An arginine on a strand of the target sits where a histidine, an aspartate and a threonine of the binder converge. The target is the transcriptional coactivator p15 (PC4) C-terminal domain-containing protein from Amygdalobacter, and the design is an 86-residue minibinder. All structures and outcomes here are computed predictions, untested by experiment.

Target: MDTQTTSTNRRREPNETVKFVIKRHIAVLSEANSGWKRELNIVAWNDGPERYDIRDWNPEHKKMGRGIGLNENEVTALVKALSA

Starting binder: ESLPLVKINPELLKKMPKDDALKYVGLAIAIHQAAAALASGGSDDDDYDFYGGDDDDDPATRIEHDQQTIENASKQFEKLEKKYAS

Here is the predicted structure of the unmutated complex.
Amino acid sequence: MDTQTTSTNRRREPNETVKFVIKRHIAVLSEANSGWKRELNIVAWNDGPERYDIRDWNPEHKKMGRGIGLNENEVTALVKALSA
Amino acid sequence: ESLPLVKINPELLKKMPKDDALKYVGLAIAIHQAAAALASGGSDDDDYDFYGGDDDDDPATRIEHDQQTIENASKQFEKLEKKYAS
Repeated sequence: MDTQTTSTNRRREPNETVKFVIKRHIAVLSEANSGWKRELNIVAWNDGPERYDIRDWNPEHKKMGRGIGLNENEVTALVKALSA
Repeated sequence: ESLPLVKINPELLKKMPKDDALKYVGLAIAIHQAAAALASGGSDDDDYDFYGGDDDDDPATRIEHDQQTIENASKQFEKLEKKYAS
């Protein structure tokens, strides 16, 4: 008898499928009491270029929360701003 | 009341291998992002350019995660600075 595992992460509104590939896990930046982790990864979205991605993930990396993707120029600008 | 913020130390960053450098930068970004979210989270209602509502299913959980991010990421940030301080 199989478990009640449901993997329906394609049920999104609006009618849009977001493909992603985590190319590299870099670091866990924080972990909440819920088990969700804020992580820095390199992610490719919809067959697009790799980006640095700071985003919340559930422990199994099957669900994602809100986050931000940055290219290398944006990371460089942020480093400069935060170094001032 | 101000929340703690960190600054990237370029001298230490230069010493870090790529993976530690990326982690260090990511930690700094996460701390500042969480601090900004907490600072705006219910004191001043002076603008409406922030329109949240559809994907807000639990503001208290987001606040807790931001607080935990500041605490956890600051510890990791300090560890990296100590590791590369000479």

That arginine, target R38, faces the binder's third helix. The second helix covers hydrophobic target residues, including I26, L29, I54 and V79. Each step alters the incumbent, the best binder so far.

Step 1 is I29→V in the second helix, where isoleucine rests against target I54 and L78. Its predicted standing is about level with the incumbent, which stays. Valine keeps target I54 but loses L78, suggesting that the extra reach matters little.

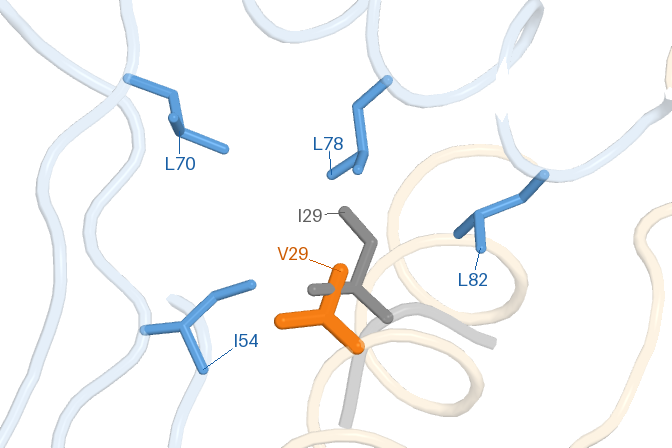
I29→V beside target I54, L70, L78 and L82, with the old side chain gray, the new one orange and target residues blue. In every panel, a dashed line is a polar contact in that particular model; the text goes by what most predictions agree on, which may be fewer bonds.

Step 2 is Q68→E in the third helix. Glutamine touches target A32 and hydrogen-bonds to the N33 backbone. What the change produces is much weaker predicted binding. No reliable pose emerges; losing the amide's hydrogen-bond donor or adding negative charge may be responsible.

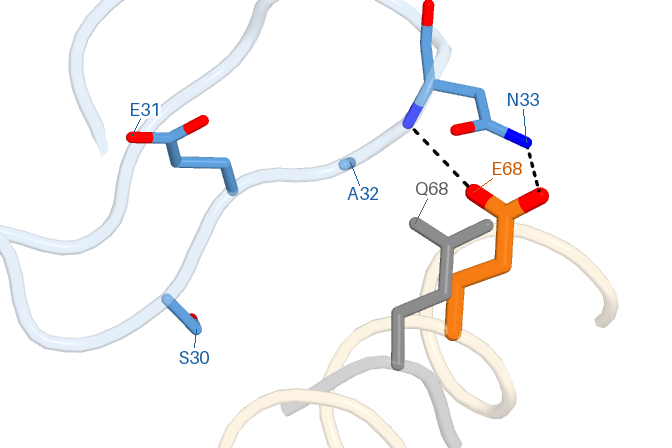
Q68→E beside target S30, E31, A32 and N33.

Step 3 is K7→E, at a loop lysine lying against target A84. Compared with the incumbent, this binder shows a large loss of predicted affinity. It cannot be placed with confidence, and the old contact does not explain why.

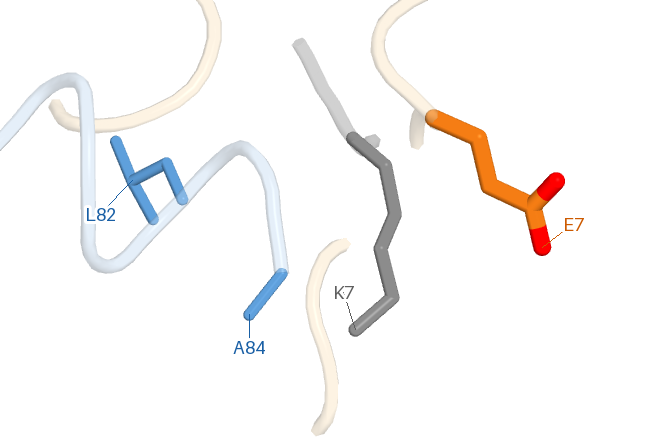
K7→E laid onto the earlier pose, near target L82 and A84.

Step 4 combines L22→G, Q68→F and T69→V. In the second helix, leucine meets target I26 and Y52; in the third, glutamine meets target A32 and N33, while threonine hydrogen-bonds to target S30 and touches R38. The set is predicted to be highly detrimental to binding. The pose is unresolved. Lost packing, lost hydrogen bonds and a helix loosened by glycine could each contribute.

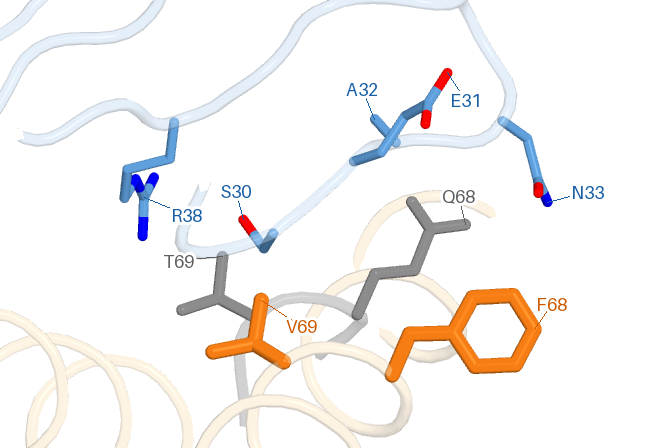
T69→V and Q68→F beside target S30, E31, A32, N33 and R38.

Step 5 is D19→E, at a second-helix aspartate salt-bridged to target R24. In terms of predicted binding, it is a long way backward from the incumbent. No dependable complex results. Since the charge is preserved, side-chain length may matter here.

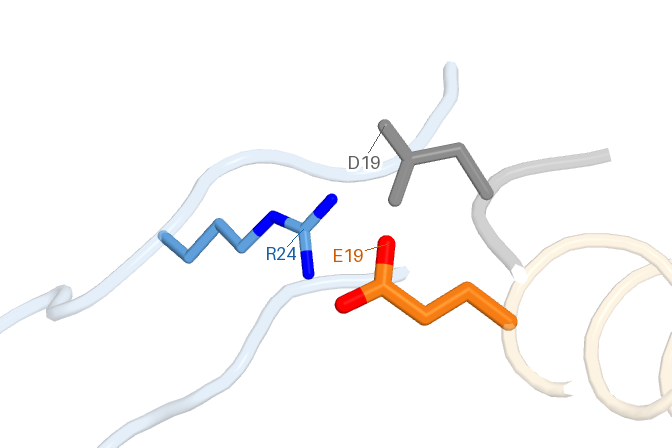
D19→E laid onto the earlier pose, near target R24.

Step 6 is K23→T in the second helix, where lysine leans on target A27. Against the incumbent, it is predicted to underperform badly. Its placement is uncertain. Threonine may lack the reach of lysine, and it also removes a positive charge.

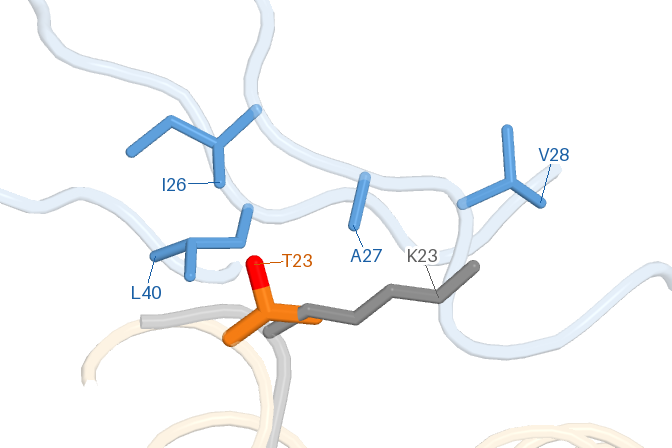
K23→T laid onto the earlier pose, near target I26, A27, V28 and L40.

Step 7 is K7→F, at the loop contact with target A84. The result is far weaker modelled binding, with no settled pose. Both an acid and an aromatic ring fare poorly, so lysine's charge or flexibility may be what counts.

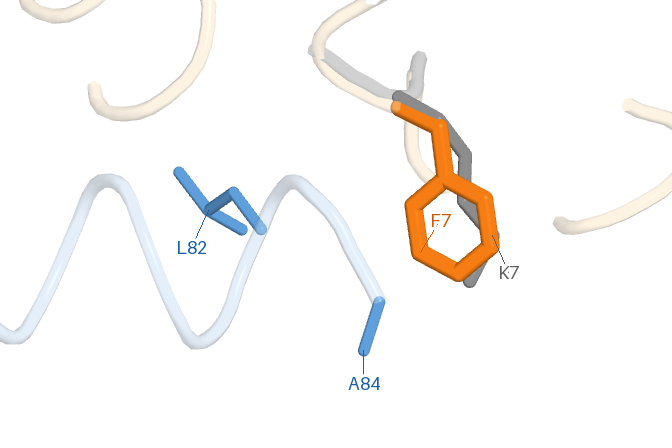
K7→F laid onto the earlier pose, near target L82 and A84.

Step 8 is F50→Y, in the loop between the second and third helices, where phenylalanine has no persistent target contact. This binder shows a gain in predicted affinity and becomes the incumbent. Tyrosine only grazes target R55. Its hydroxyl may suit these polar surroundings, but so faint a contact explains little.

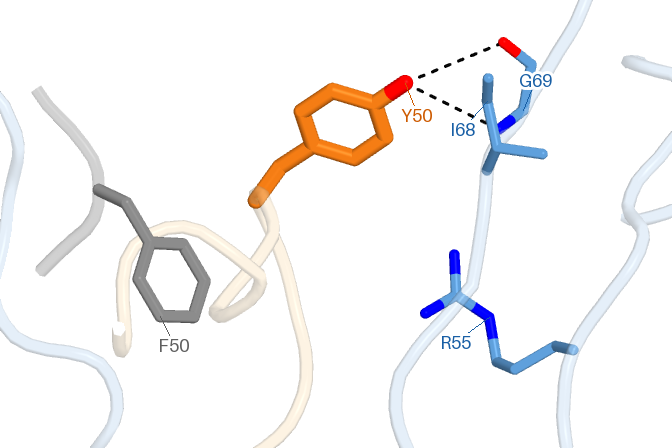
F50→Y with the old binder laid onto the new pose, near target R55, I68 and G69.

Step 9 applies Q68→E to the binder carrying Y50, whose glutamine still meets target A32 and the N33 backbone. The change is expected to be detrimental to binding and is dropped. Glutamate retains those contacts and adds packing and a hydrogen bond with target N33. The contacts therefore do not explain the loss; the cost of taking a charge partly out of water would fit both attempts.

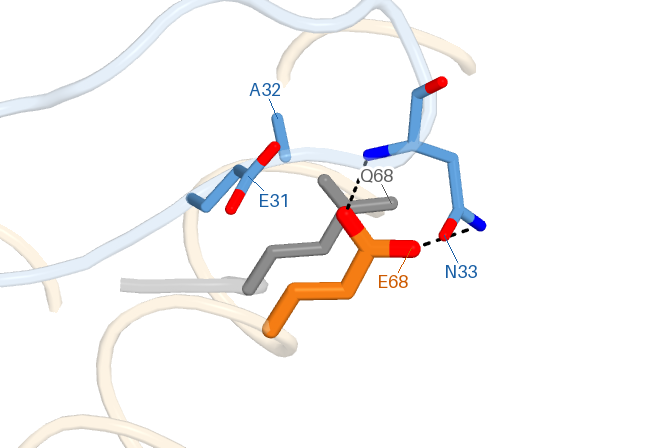
Q68→E beside target E31, A32 and N33.

Step 10 is G26→A in the second helix, where glycine scarcely reaches target L29, L40 and I54. For predicted binding, this is an improvement, and it is carried forward. Alanine nestles against those same residues, probably filling a hydrophobic gap while steadying the helix. Elsewhere, a hydrogen bond to target S30 passes from binder T69 to N72.

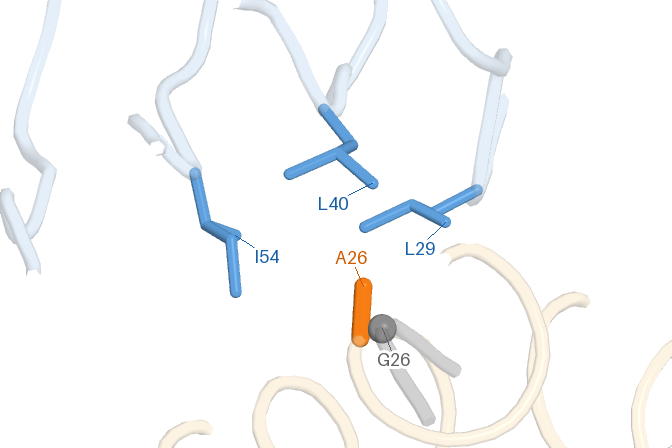
G26→A beside target L29, L40 and I54.

Step 11 combines P10→A, K23→Y and D66→E. The first-helix proline touches target S83, the lysine touches target A27, and the third-helix aspartate pairs with target R38. The set's computed standing is far below the incumbent. No trustworthy pose is found, and the damage cannot be assigned to any single change.

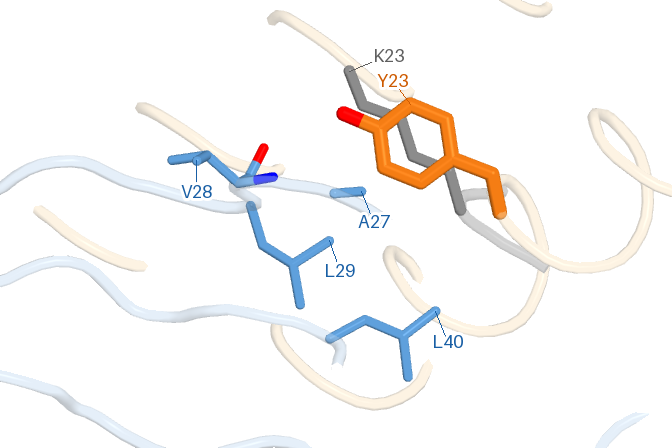
K23→Y laid onto the earlier pose, near target A27, V28, L29 and L40.

Step 12 combines D46→Y, D47→E and Q76→R. In the binder's loop, D46 has no lasting target contact and D47 lies against target R66; in its third helix, Q76 hydrogen-bonds to the backbone of target V28 and L29. What the set produces is much tighter predicted binding, and it becomes the incumbent.

Binder Y46 still lacks a steady partner, E47 brushes target I68, and R76 keeps the bond to target V28 while resting on L29. The unchanged binder Y48 now hydrogen-bonds to target R38 and lies against both R38 and R66. A better-seated loop may underlie the gain, although no change can be credited alone.

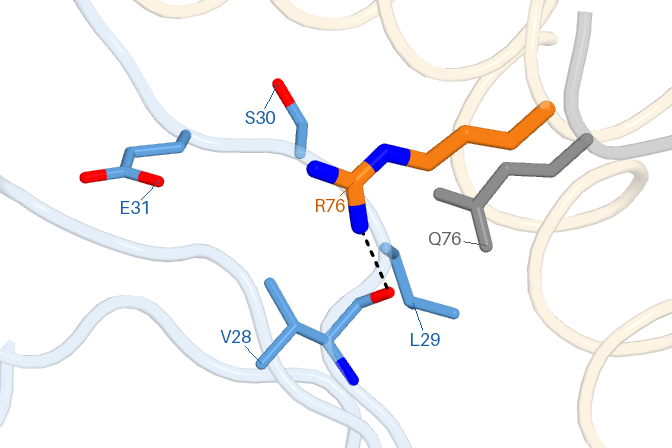
Q76→R beside target V28, L29, S30 and E31.

Step 13 is D66→Y, at an aspartate now salt-bridged to target R38 and R66. Compared with the incumbent, this binder shows a steep loss of predicted affinity. It has no convincing pose, plausibly because a bulky neutral ring cannot replace a compact acid paired with arginines.

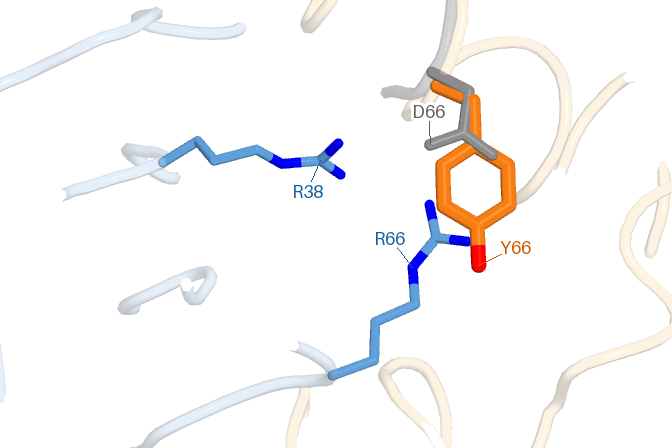
D66→Y laid onto the earlier pose, near target R38 and R66.

Step 14 combines V25→T, D45→N and Y48→A. The second-helix valine touches target V79; in the loop, the aspartate has no regular partner and the tyrosine engages target R38, R66 and G67. The set is predicted to be detrimental to binding. Threonine still touches target V79, but alanine trades the ring's contacts for a backbone hydrogen bond to target R12. Binder D49 also loses target R55 and G67. Removing the tyrosine may unseat the loop, though its effect is not isolated.

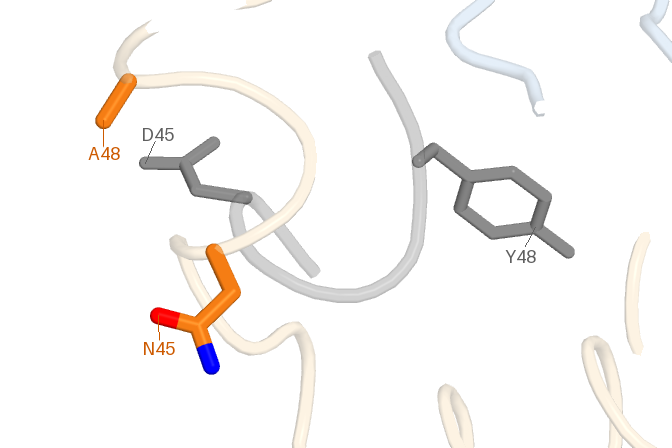
Y48→A and D45→N with the old binder laid onto the new pose, and no target residue near enough to draw.

Step 15 is L22→S, at the leucine seated against target I26 and Y52. In terms of modelled binding, it is a major setback. Serine only skims target I26 and L40, and binder Y48 loses target R38 and G67. A small polar side chain probably leaves this hydrophobic patch poorly covered.

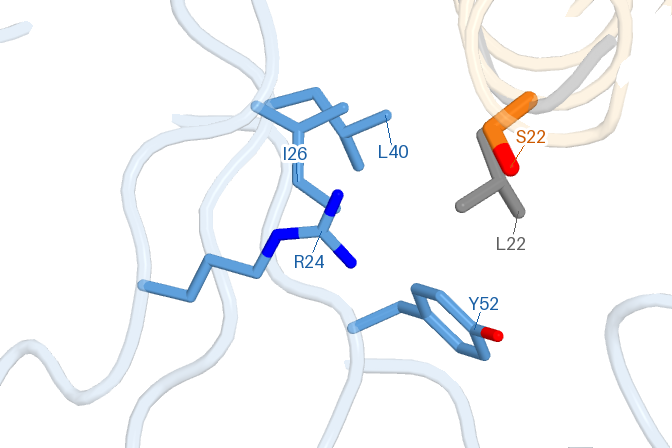
L22→S beside target R24, I26, L40 and Y52.

Step 16 is K23→L, at the contact with target A27. Its predicted standing falls far short of the incumbent. Leucine makes only glancing contact with target A27 and L29, while binder A26 loses target I54 and binder Y48 loses target R38. Leucine favors helices yet fares poorly like threonine, which points to lysine's reach or charge.

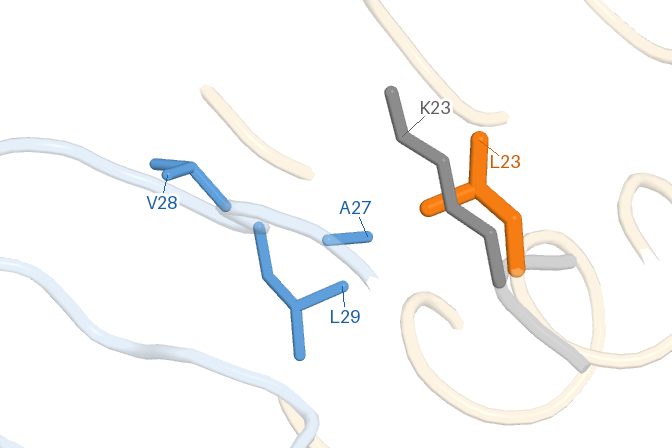
K23→L beside target A27, V28 and L29.

Step 17 is P10→N, at the first-helix proline against target S83. The change produces much weaker predicted binding, and no clear pose. Proline's rigidity may help position the neighboring binder loop that carries K7 and I8.

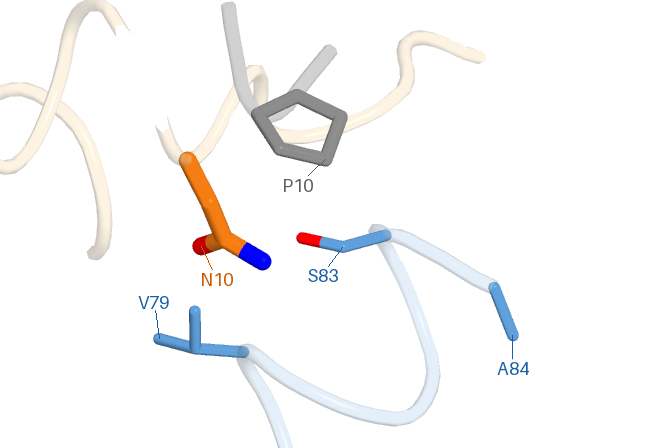
P10→N beside target V79, S83 and A84.

The best design overall comes from step 12 and carries G26→A, D46→Y, D47→E, F50→Y and Q76→R. It is predicted to bind far better than the start, with a confidently modelled interface.

Final binder: ESLPLVKINPELLKKMPKDDALKYVALAIAIHQAAAALASGGSDDYEYDYYGGDDDDDPATRIEHDQQTIENASKRFEKLEKKYAS

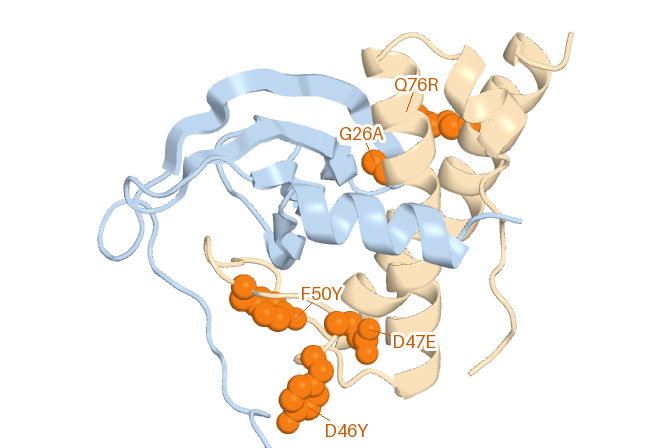
The final complex, with the target pale blue, the binder pale orange and side chains that differ from the start as orange spheres.

The predictions favor a close-fitting hydrophobic face on the binder's second helix: leucine at 22 for target I26 and Y52, and alanine over glycine at 26 for target L29, L40 and I54. Binder position 29 accepts isoleucine or valine. Around target R38, R55 and R66, they favor acids and tyrosines, with binder D44, D49 and D66 forming salt bridges and Y48 and Y50 providing packing. Binder Y46, E47 and R76 are supported only as a group.

Elsewhere on the binder, the predictions favor keeping lysines at 7 and 23, proline at 10, the short acid at 19 and the neutral amide at 68. They argue against a small polar residue at 22, an aromatic ring at 66, and assuming that a similar side chain, such as glutamate at 19 or 68, is a harmless replacement.